The target is a condensation domain-containing protein from Phytophthora rubi.

Target sequence: MTDNREPSYPQQVELRGFERAVTMAAGTSMKIVHSMLVAGDVDTLVQFLPEALTRTFNMHPRMRALQVKGEDFLAEIQAPLTVDDISSKNLLRTRRFSQPESTVGAFSDWQKYAEEECNIAIDRYTQYPFFLVVWVDDDCTDQARLMLFSDHYMSDGYSGMVVLNSIFEFTCRV

Starting minibinder sequence: FFFFFYFYIRSSNITIGYEQIEAREPDDDTGILFVAKFKAKIKNKDGELLYDVDHDIFIYKSR

Here is the predicted structure of the unmutated complex.
Amino acid sequence: MTDNREPSYPQQVELRGFERAVTMAAGTSMKIVHSMLVAGDVDTLVQFLPEALTRTFNMHPRMRALQVKGEDFLAEIQAPLTVDDISSKNLLRTRRFSQPESTVGAFSDWQKYAEEECNIAIDRYTQYPFFLVVWVDDDCTDQARLMLFSDHYMSDGYSGMVVLNSIFEFTCRV
Amino acid sequence: FFFFFYFYIRSSNITIGYEQIEAREPDDDTGILFVAKFKAKIKNKDGELLYDVDHDIFIYKSR
């Protein structure tokens, strides 16, 4: 069925193949982290991230997937986001490191942060399988760290790169 | 011995070019199942460099 004139949400999808295998590994979770140290005009990049992330979630429906309770191999694609949903659903999480220099080491400690975050389970019934964390150093305005976290049942290494490409694409629209 | 892997992801307004620097499977004691590291360049449609990126990927199995 391809009639999308009046789409209704949520839309059910079946988990298949590898998605089923990862879903069946009860008691463990697998997360993917794409960590990027970005150098350039990062003020412009960061300014547009809320809108860019909204458009990215809307371009990639599986980023809005929630599992159906009691249905091991079903997920439901939620309705497209507005930019307000990015904040209210905590999908973009920004941390600023500022003067004094006591926070400089903390900016470099992204690996410890990412490990701790990966040990916090994403609740597949209530939380979307992707979120973006952004670290900005007010003392080094040409760099920012972007960390895309994802649940492996809806993501892989290449899918995360595609998602990030969309994010950067949508920050380039003035 | 070492080899470089290059690839590109393109969209309407940007291209991201990746150069693989490293890919390995760490041991099980770390909780990390896979690590890949890339250098990446993000260019606009005119070929102008927008961003230089150090891009790390890891897959983590929690306990």

All structures and effects on binding described here were predicted by computer, and none was measured.

Trial 1 made the binder swaps I14N+F58W+S62A+R63P. I14 had rested against target F168, E169 and C172, and F58 against V33 and W110; S62 hydrogen-bonded to target S29, and R63 grazed N119. I'd call the set a heavy loser for predicted binding, so the starting design remained the reference. W58 spread along the target helix from W110 to E115, but N14 only brushed its neighbours and A62 kept just the backbone bond. Losing nonpolar packing at position 14 probably contributed.

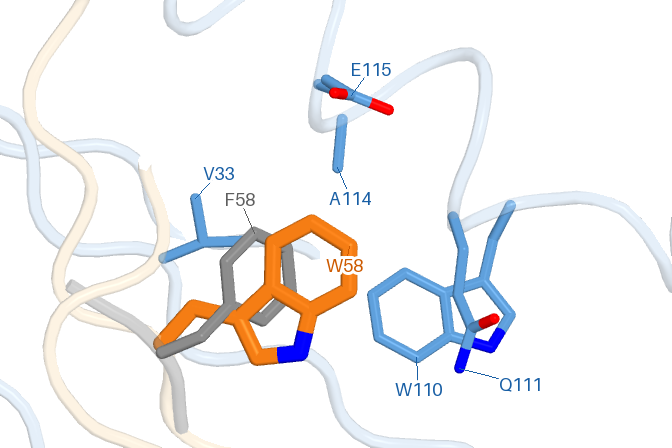
Binder swap F58W beside target V33, W110 and E115, with the old side chain gray, the new one orange and target residues blue. Dashes in these pictures mark polar contacts in a single prediction; the text follows the consensus of the predictions, so the two can differ.

Trial 2 made R10K+D56E+F58R+S62V. Binder R10 had skimmed target N165, while D56, F58 and S62 paired through their backbones with target S35, V33 and S29. The variant behaved as an improved binder in the prediction and became the reference. The pairing survived, E56 reached target W110, and R58 added Q111. V62 traded a hydrogen bond for packing against target S29, M30, K31, N119 and A121. Broader side-chain coverage may explain the gain, though no swap was isolated.

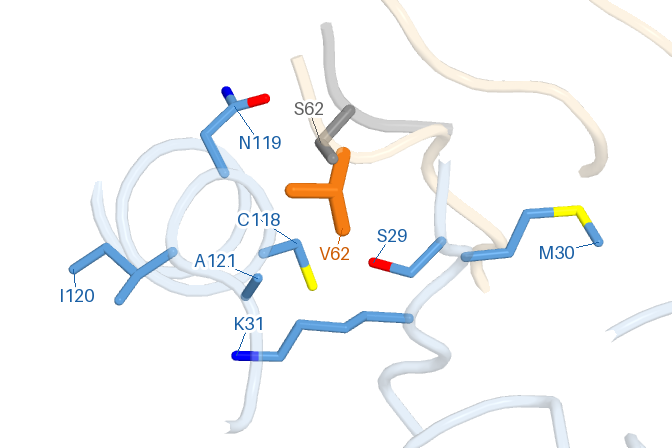
Binder swap S62V among target S29, M30, K31, N119 and A121.

Trial 3 introduced S12N+F38Y+V53T+Y60D. Binder S12 had grazed target E169, F38 touched M161, V53 met M36 and V38, and Y60 lay against E115 and C118. The computed call: far worse. No reliable complex emerged. Making three packing side chains more polar plausibly made them costlier to bury.

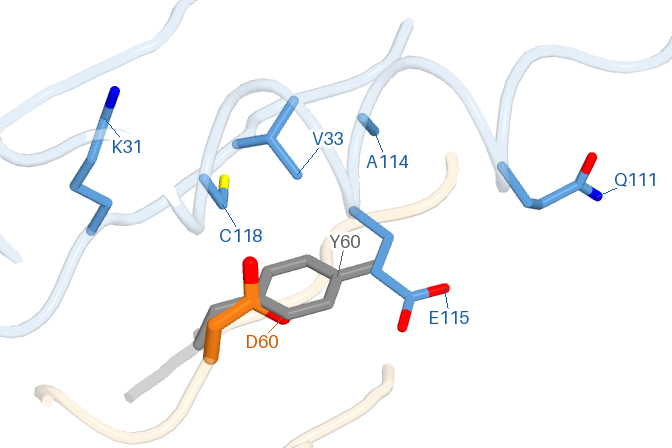
Binder swap Y60D, overlaid on the earlier design's pose, near target K31, E115 and C118.

Trial 4 evaluated K10R+N13Y+E56K+I57M. Binder K10 had brushed target N165, N13 hydrogen-bonded to E169, E56 touched W110, and I57 met H34 and G157. The result was predicted to bind far more loosely than the reference, and could not be placed with confidence. The charge reversal at 56, the bulkier residue at 13 and the loss of branching at 57 were all possible causes.

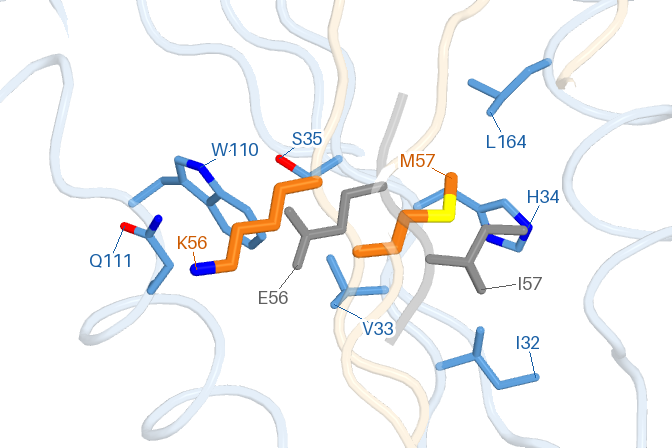
Binder swaps I57M+E56K, overlaid on the earlier design's pose, near target H34, S35 and W110.

Trial 5 made D54E+R58F+K61Y+V62S. Binder D54 had paired with target L37, R58 touched V33, W110 and Q111, K61 met T28, and V62 nestled between the loops carrying S29 and N119. I'd call this combination a loser for modelled binding. E54 added packing against target L37 and Y61 kept T28, but F58 lost Q111 and S62 exchanged its packing for a hydrogen bond. Reversing two earlier swaps may have cost useful coverage, although the other two could also have been responsible.

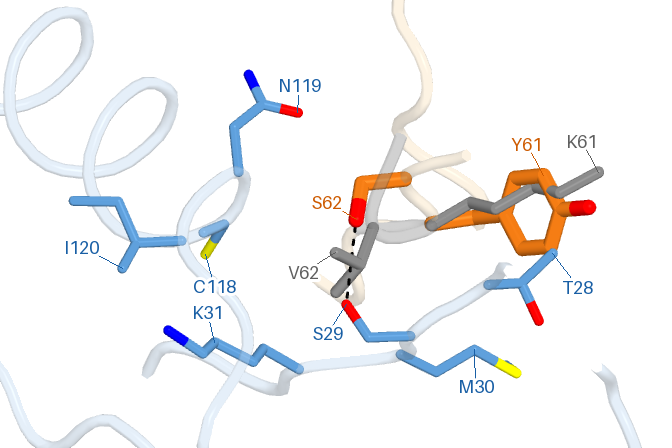
Binder swaps V62S+K61Y beside target T28, S29 and N119.

Trial 6 introduced F1Q+F4P+I14V+Y51F. Binder F1 and F4 had no lasting contacts, and I14 lay along the target helix from N165 to C172. Binder Y51 sat among target V38, G40, L45 and F168, hydrogen-bonding to the D41 backbone. The variant behaved as a better predicted binder and became the reference, carrying the trial 2 swaps with it. F51 gave up the hydrogen bond but added target A39 and V42, V14 kept most of its predecessor's contacts, and binder F3 settled against target G157 and M161. The largely nonpolar pocket may suit a ring without a hydroxyl, though the altered N-terminus could share the credit.

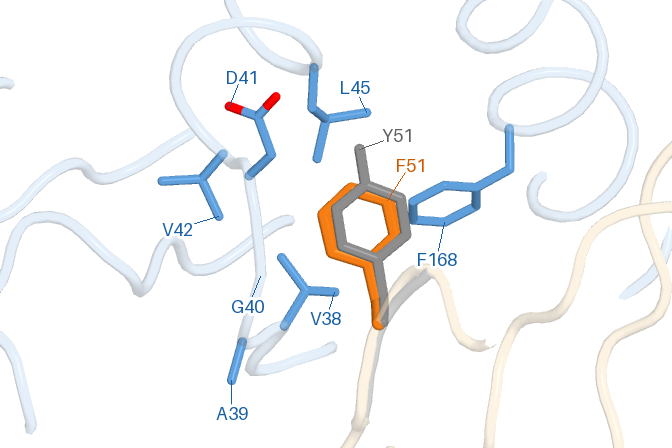
Binder swap Y51F among target V38, D41, V42, L45 and F168.

Trial 7 made I9V+S12N+F38M+D52V. Binder I9 had covered target Y158, M161, V162 and N165; S12 skimmed E169, F38 touched M161, and D52 paired with A39. The predicted verdict: much worse. M38 and V52 preserved their contacts and N12 gained a backbone bond to target E169, but V9 held only V162, and binder F3 lost its packing. The shorter side chain at 9 may have been unable to span the helix surface.

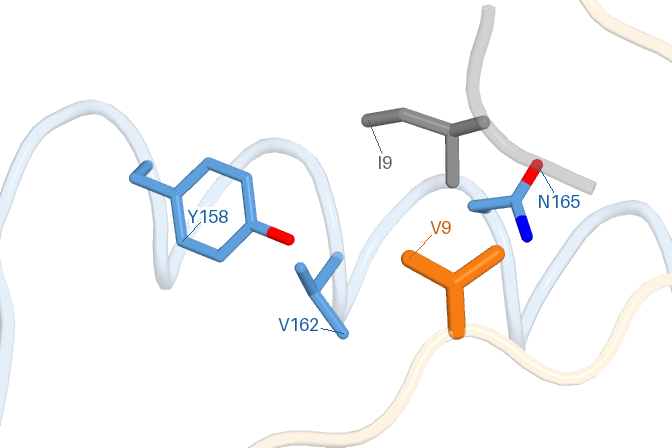
Binder swap I9V, with the old binder overlaid on the new pose, near target Y158, V162 and N165.

Trial 8 evaluated I42L+L50F+F51Y+E56R. Binder I42 had touched target F168, F51 filled the adjoining pocket, L50 skirted its rim, and E56 lay against target W110. Binding was computed to be far looser than for the reference, with no dependable arrangement of the two chains. Tyrosine at 51 had been compatible with docking in the starting design, so suspicion fell more on the other swaps, including another positive charge at 56.

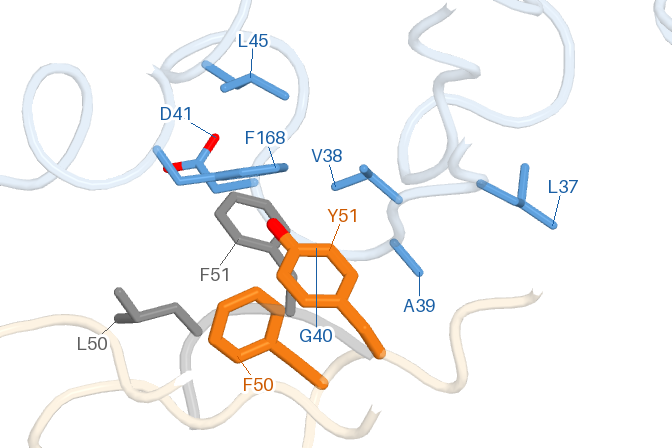
Binder swaps F51Y+L50F near target V38, D41, L45 and F168.

Trial 9 introduced F7M+F51I+D54F+R63Y. Binder F7 had leaned on target M161 and F51 on the pocket around L45, while D54 and R63 made backbone bonds to target L37 and N119. I'd call these swaps a large loss for expected binding. The binder's position was too uncertain to read contacts from. Isoleucine may fill the pocket less well than a flat ring, among other possibilities.

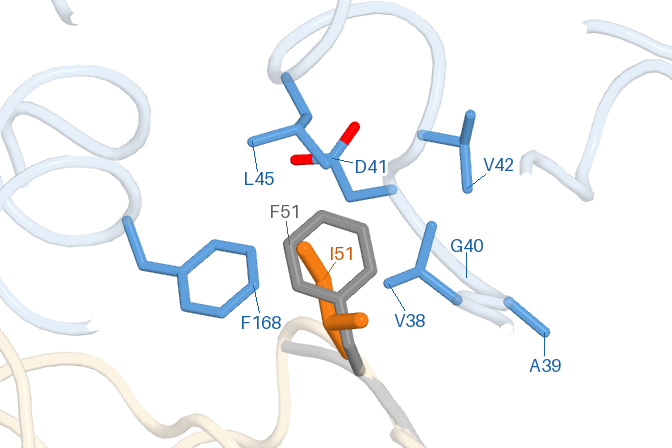
Binder swap F51I among target V38, V42, L45 and F168.

Trial 10 made S11Y+N13H+F38Y+I57H. Binder S11 had hydrogen-bonded to target N165 and E169, and N13 to E169; F38 touched M161, and I57 met H34 and G157. In the prediction, the variant behaved as a badly compromised binder. Y11 lost the bond to target E169, H13 added R173, and Y38 and H57 kept their partners. Binder F3 and F7 both left target M161, suggesting that added bulk or polarity disturbed the nonpolar cluster there.

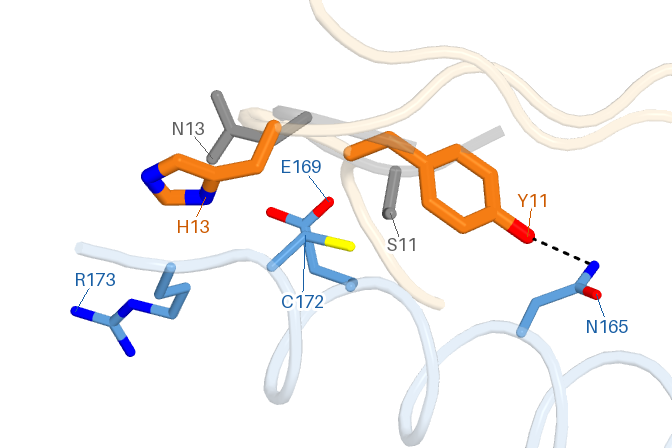
Binder swaps N13H+S11Y beside target N165, E169 and R173.

Trial 11 introduced V53A+E56Y+R58F+V62S. Binder V53 had touched target M36 and V38, E56 and R58 shared W110, and V62 sat between S29 and N119. The modelled call: about the same, so the reference stayed. A53 lost target M36, while both new rings lay against W110. S62 bonded to target S29 and touched N119, to which binder Y60 regained a hydrogen bond. Arginine at 58 and valine at 62 thus appeared dispensable here, perhaps because aromatic packing compensated.

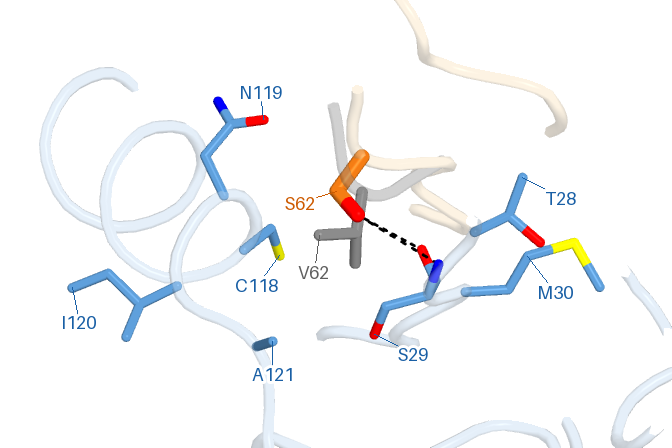
Binder swap V62S near target S29, M30, N119 and A121.

Trial 12 evaluated L33M+I42K+E56R+R63Y. The old binder residues had contacted target M30, F168, W110 and N119, respectively. The resulting design was a far looser predicted binder than the reference, and no trustworthy complex formed. Lysine at 42 would bring a charge to a nonpolar contact, a likely penalty, and position 56 was again positive.

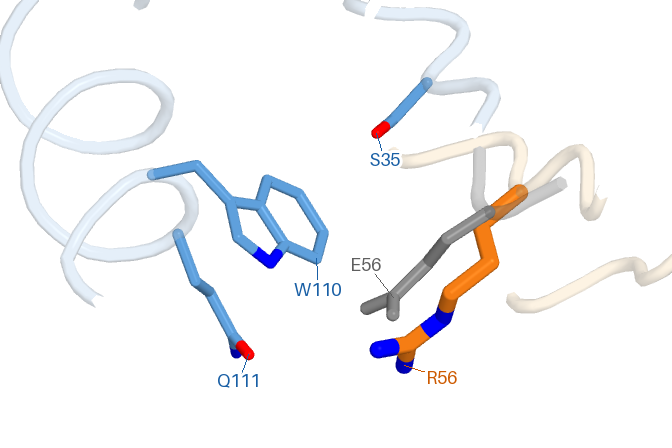
Binder swap E56R beside target S35, W110 and Q111.

Trial 13 made Y18M+L33Q+E56R+I57L. Binder Y18 had touched target M161, L33 met M30, E56 met W110, and I57 lay on H34 and G157. I'd call the group a loser by a wide margin in predicted binding. M18, R56 and L57 retained those partners, but Q33 drew back from target M30 and binder F3 lost its packing. These modest changes did not fully explain so large a drop.

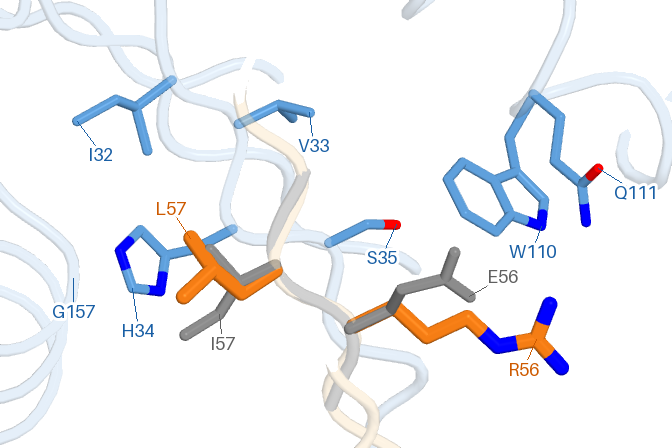
Binder swaps I57L+E56R near target H34, W110 and G157.

Trial 14 introduced I16V+V53L+I57R+I59R. Binder I16 had rested on target N165, while V53, I57 and I59 lined one face of a strand, against target M36, H34 and I32, respectively. The variant behaved as a severely weakened binder in the computation, with no credible placement. Two long, charged arginines probably fitted poorly where compact nonpolar side chains had packed.

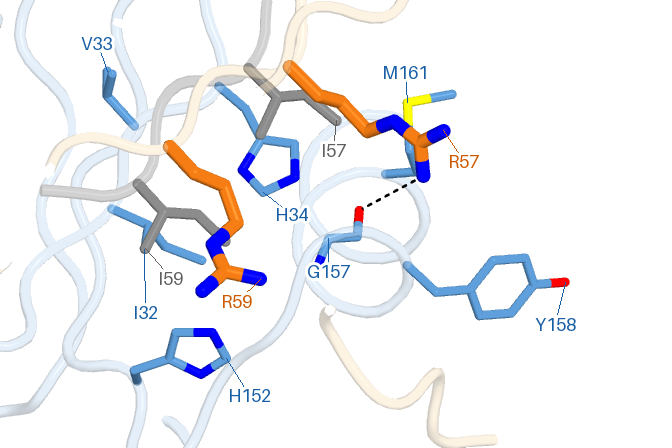
Binder swaps I57R+I59R among target I32, H34, H152 and G157.

Trial 15 made S12Q+V14A+L50F+E56Q. Binder S12 and L50 had made only glancing contacts; V14 pressed on target F168, E169 and C172, and E56 on W110. The predicted call: far worse. F50 gained packing on target C172 and Q56 kept W110, but A14 scarcely reached the helix and lost its backbone bond to E169. Together with trial 1, this suggested that position 14 needs a nonpolar side chain larger than alanine.

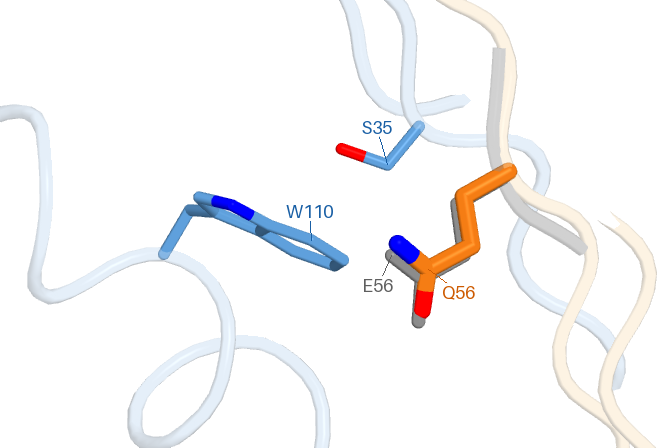
Binder swap E56Q beside target S35 and W110.

Trial 16 evaluated F7H+N13D+I16E+F51N. Binder F7 had touched target M161, N13 bonded to E169, I16 met N165, and F51 occupied the pocket by L45. The variant was expected to bind much more loosely than the reference, and its position was unresolved. Plausibly, the new acids repelled target E169 while asparagine left the nonpolar pocket underfilled.

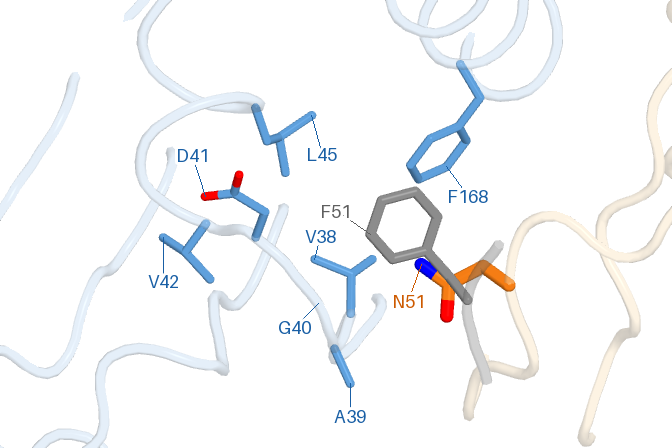
Binder swap F51N among target V38, V42, L45 and F168.

The best design overall came from trial 6. It carried F1Q+F4P+R10K+I14V+Y51F+D56E+F58R+S62V, had a confidently modelled interface, and was predicted to bind better than the start.

Final sequence: QFFPFYFYIKSSNVTIGYEQIEAREPDDDTGILFVAKFKAKIKNKDGELLFDVDHEIRIYKVR

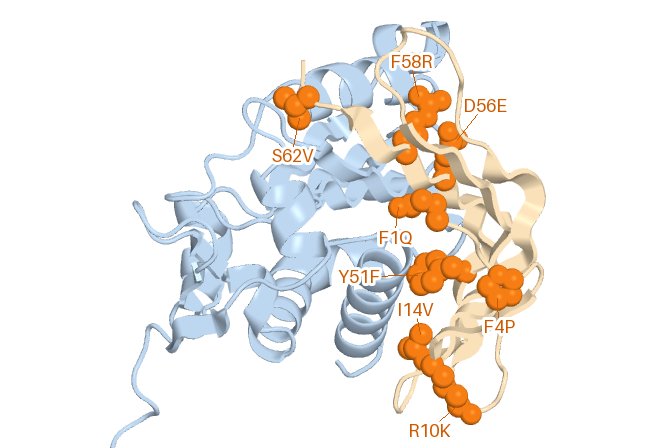
The whole final complex, with the target pale blue, the binder pale orange and side chains that differ from the start as orange spheres.

The predictions favored a binder whose residues 52 to 62 paired backbone to backbone with the target from A39 to S29, while nonpolar side chains covered the target helix bearing M161 and F168. Because swaps always came in groups, the preferences at single positions remain inferences. On the binder, they were an aromatic ring at 51, isoleucine or valine at 14, isoleucine at 9, 57 and 59, and nonpolar support at 3, 7, 16, 38 and 42. Small, neutral hydrogen-bonding residues at 11 and 13 suited target E169. Positions 56, 58 and 62 allowed some choice: glutamate, arginine and valine served in the best design, while tyrosine, phenylalanine and serine did about as well alongside V53A. The predictions argued against positive charge at 56, small or polar residues at 14, loss of the ring at 51, and charges at the packing positions 16, 42, 57, 59 and 60.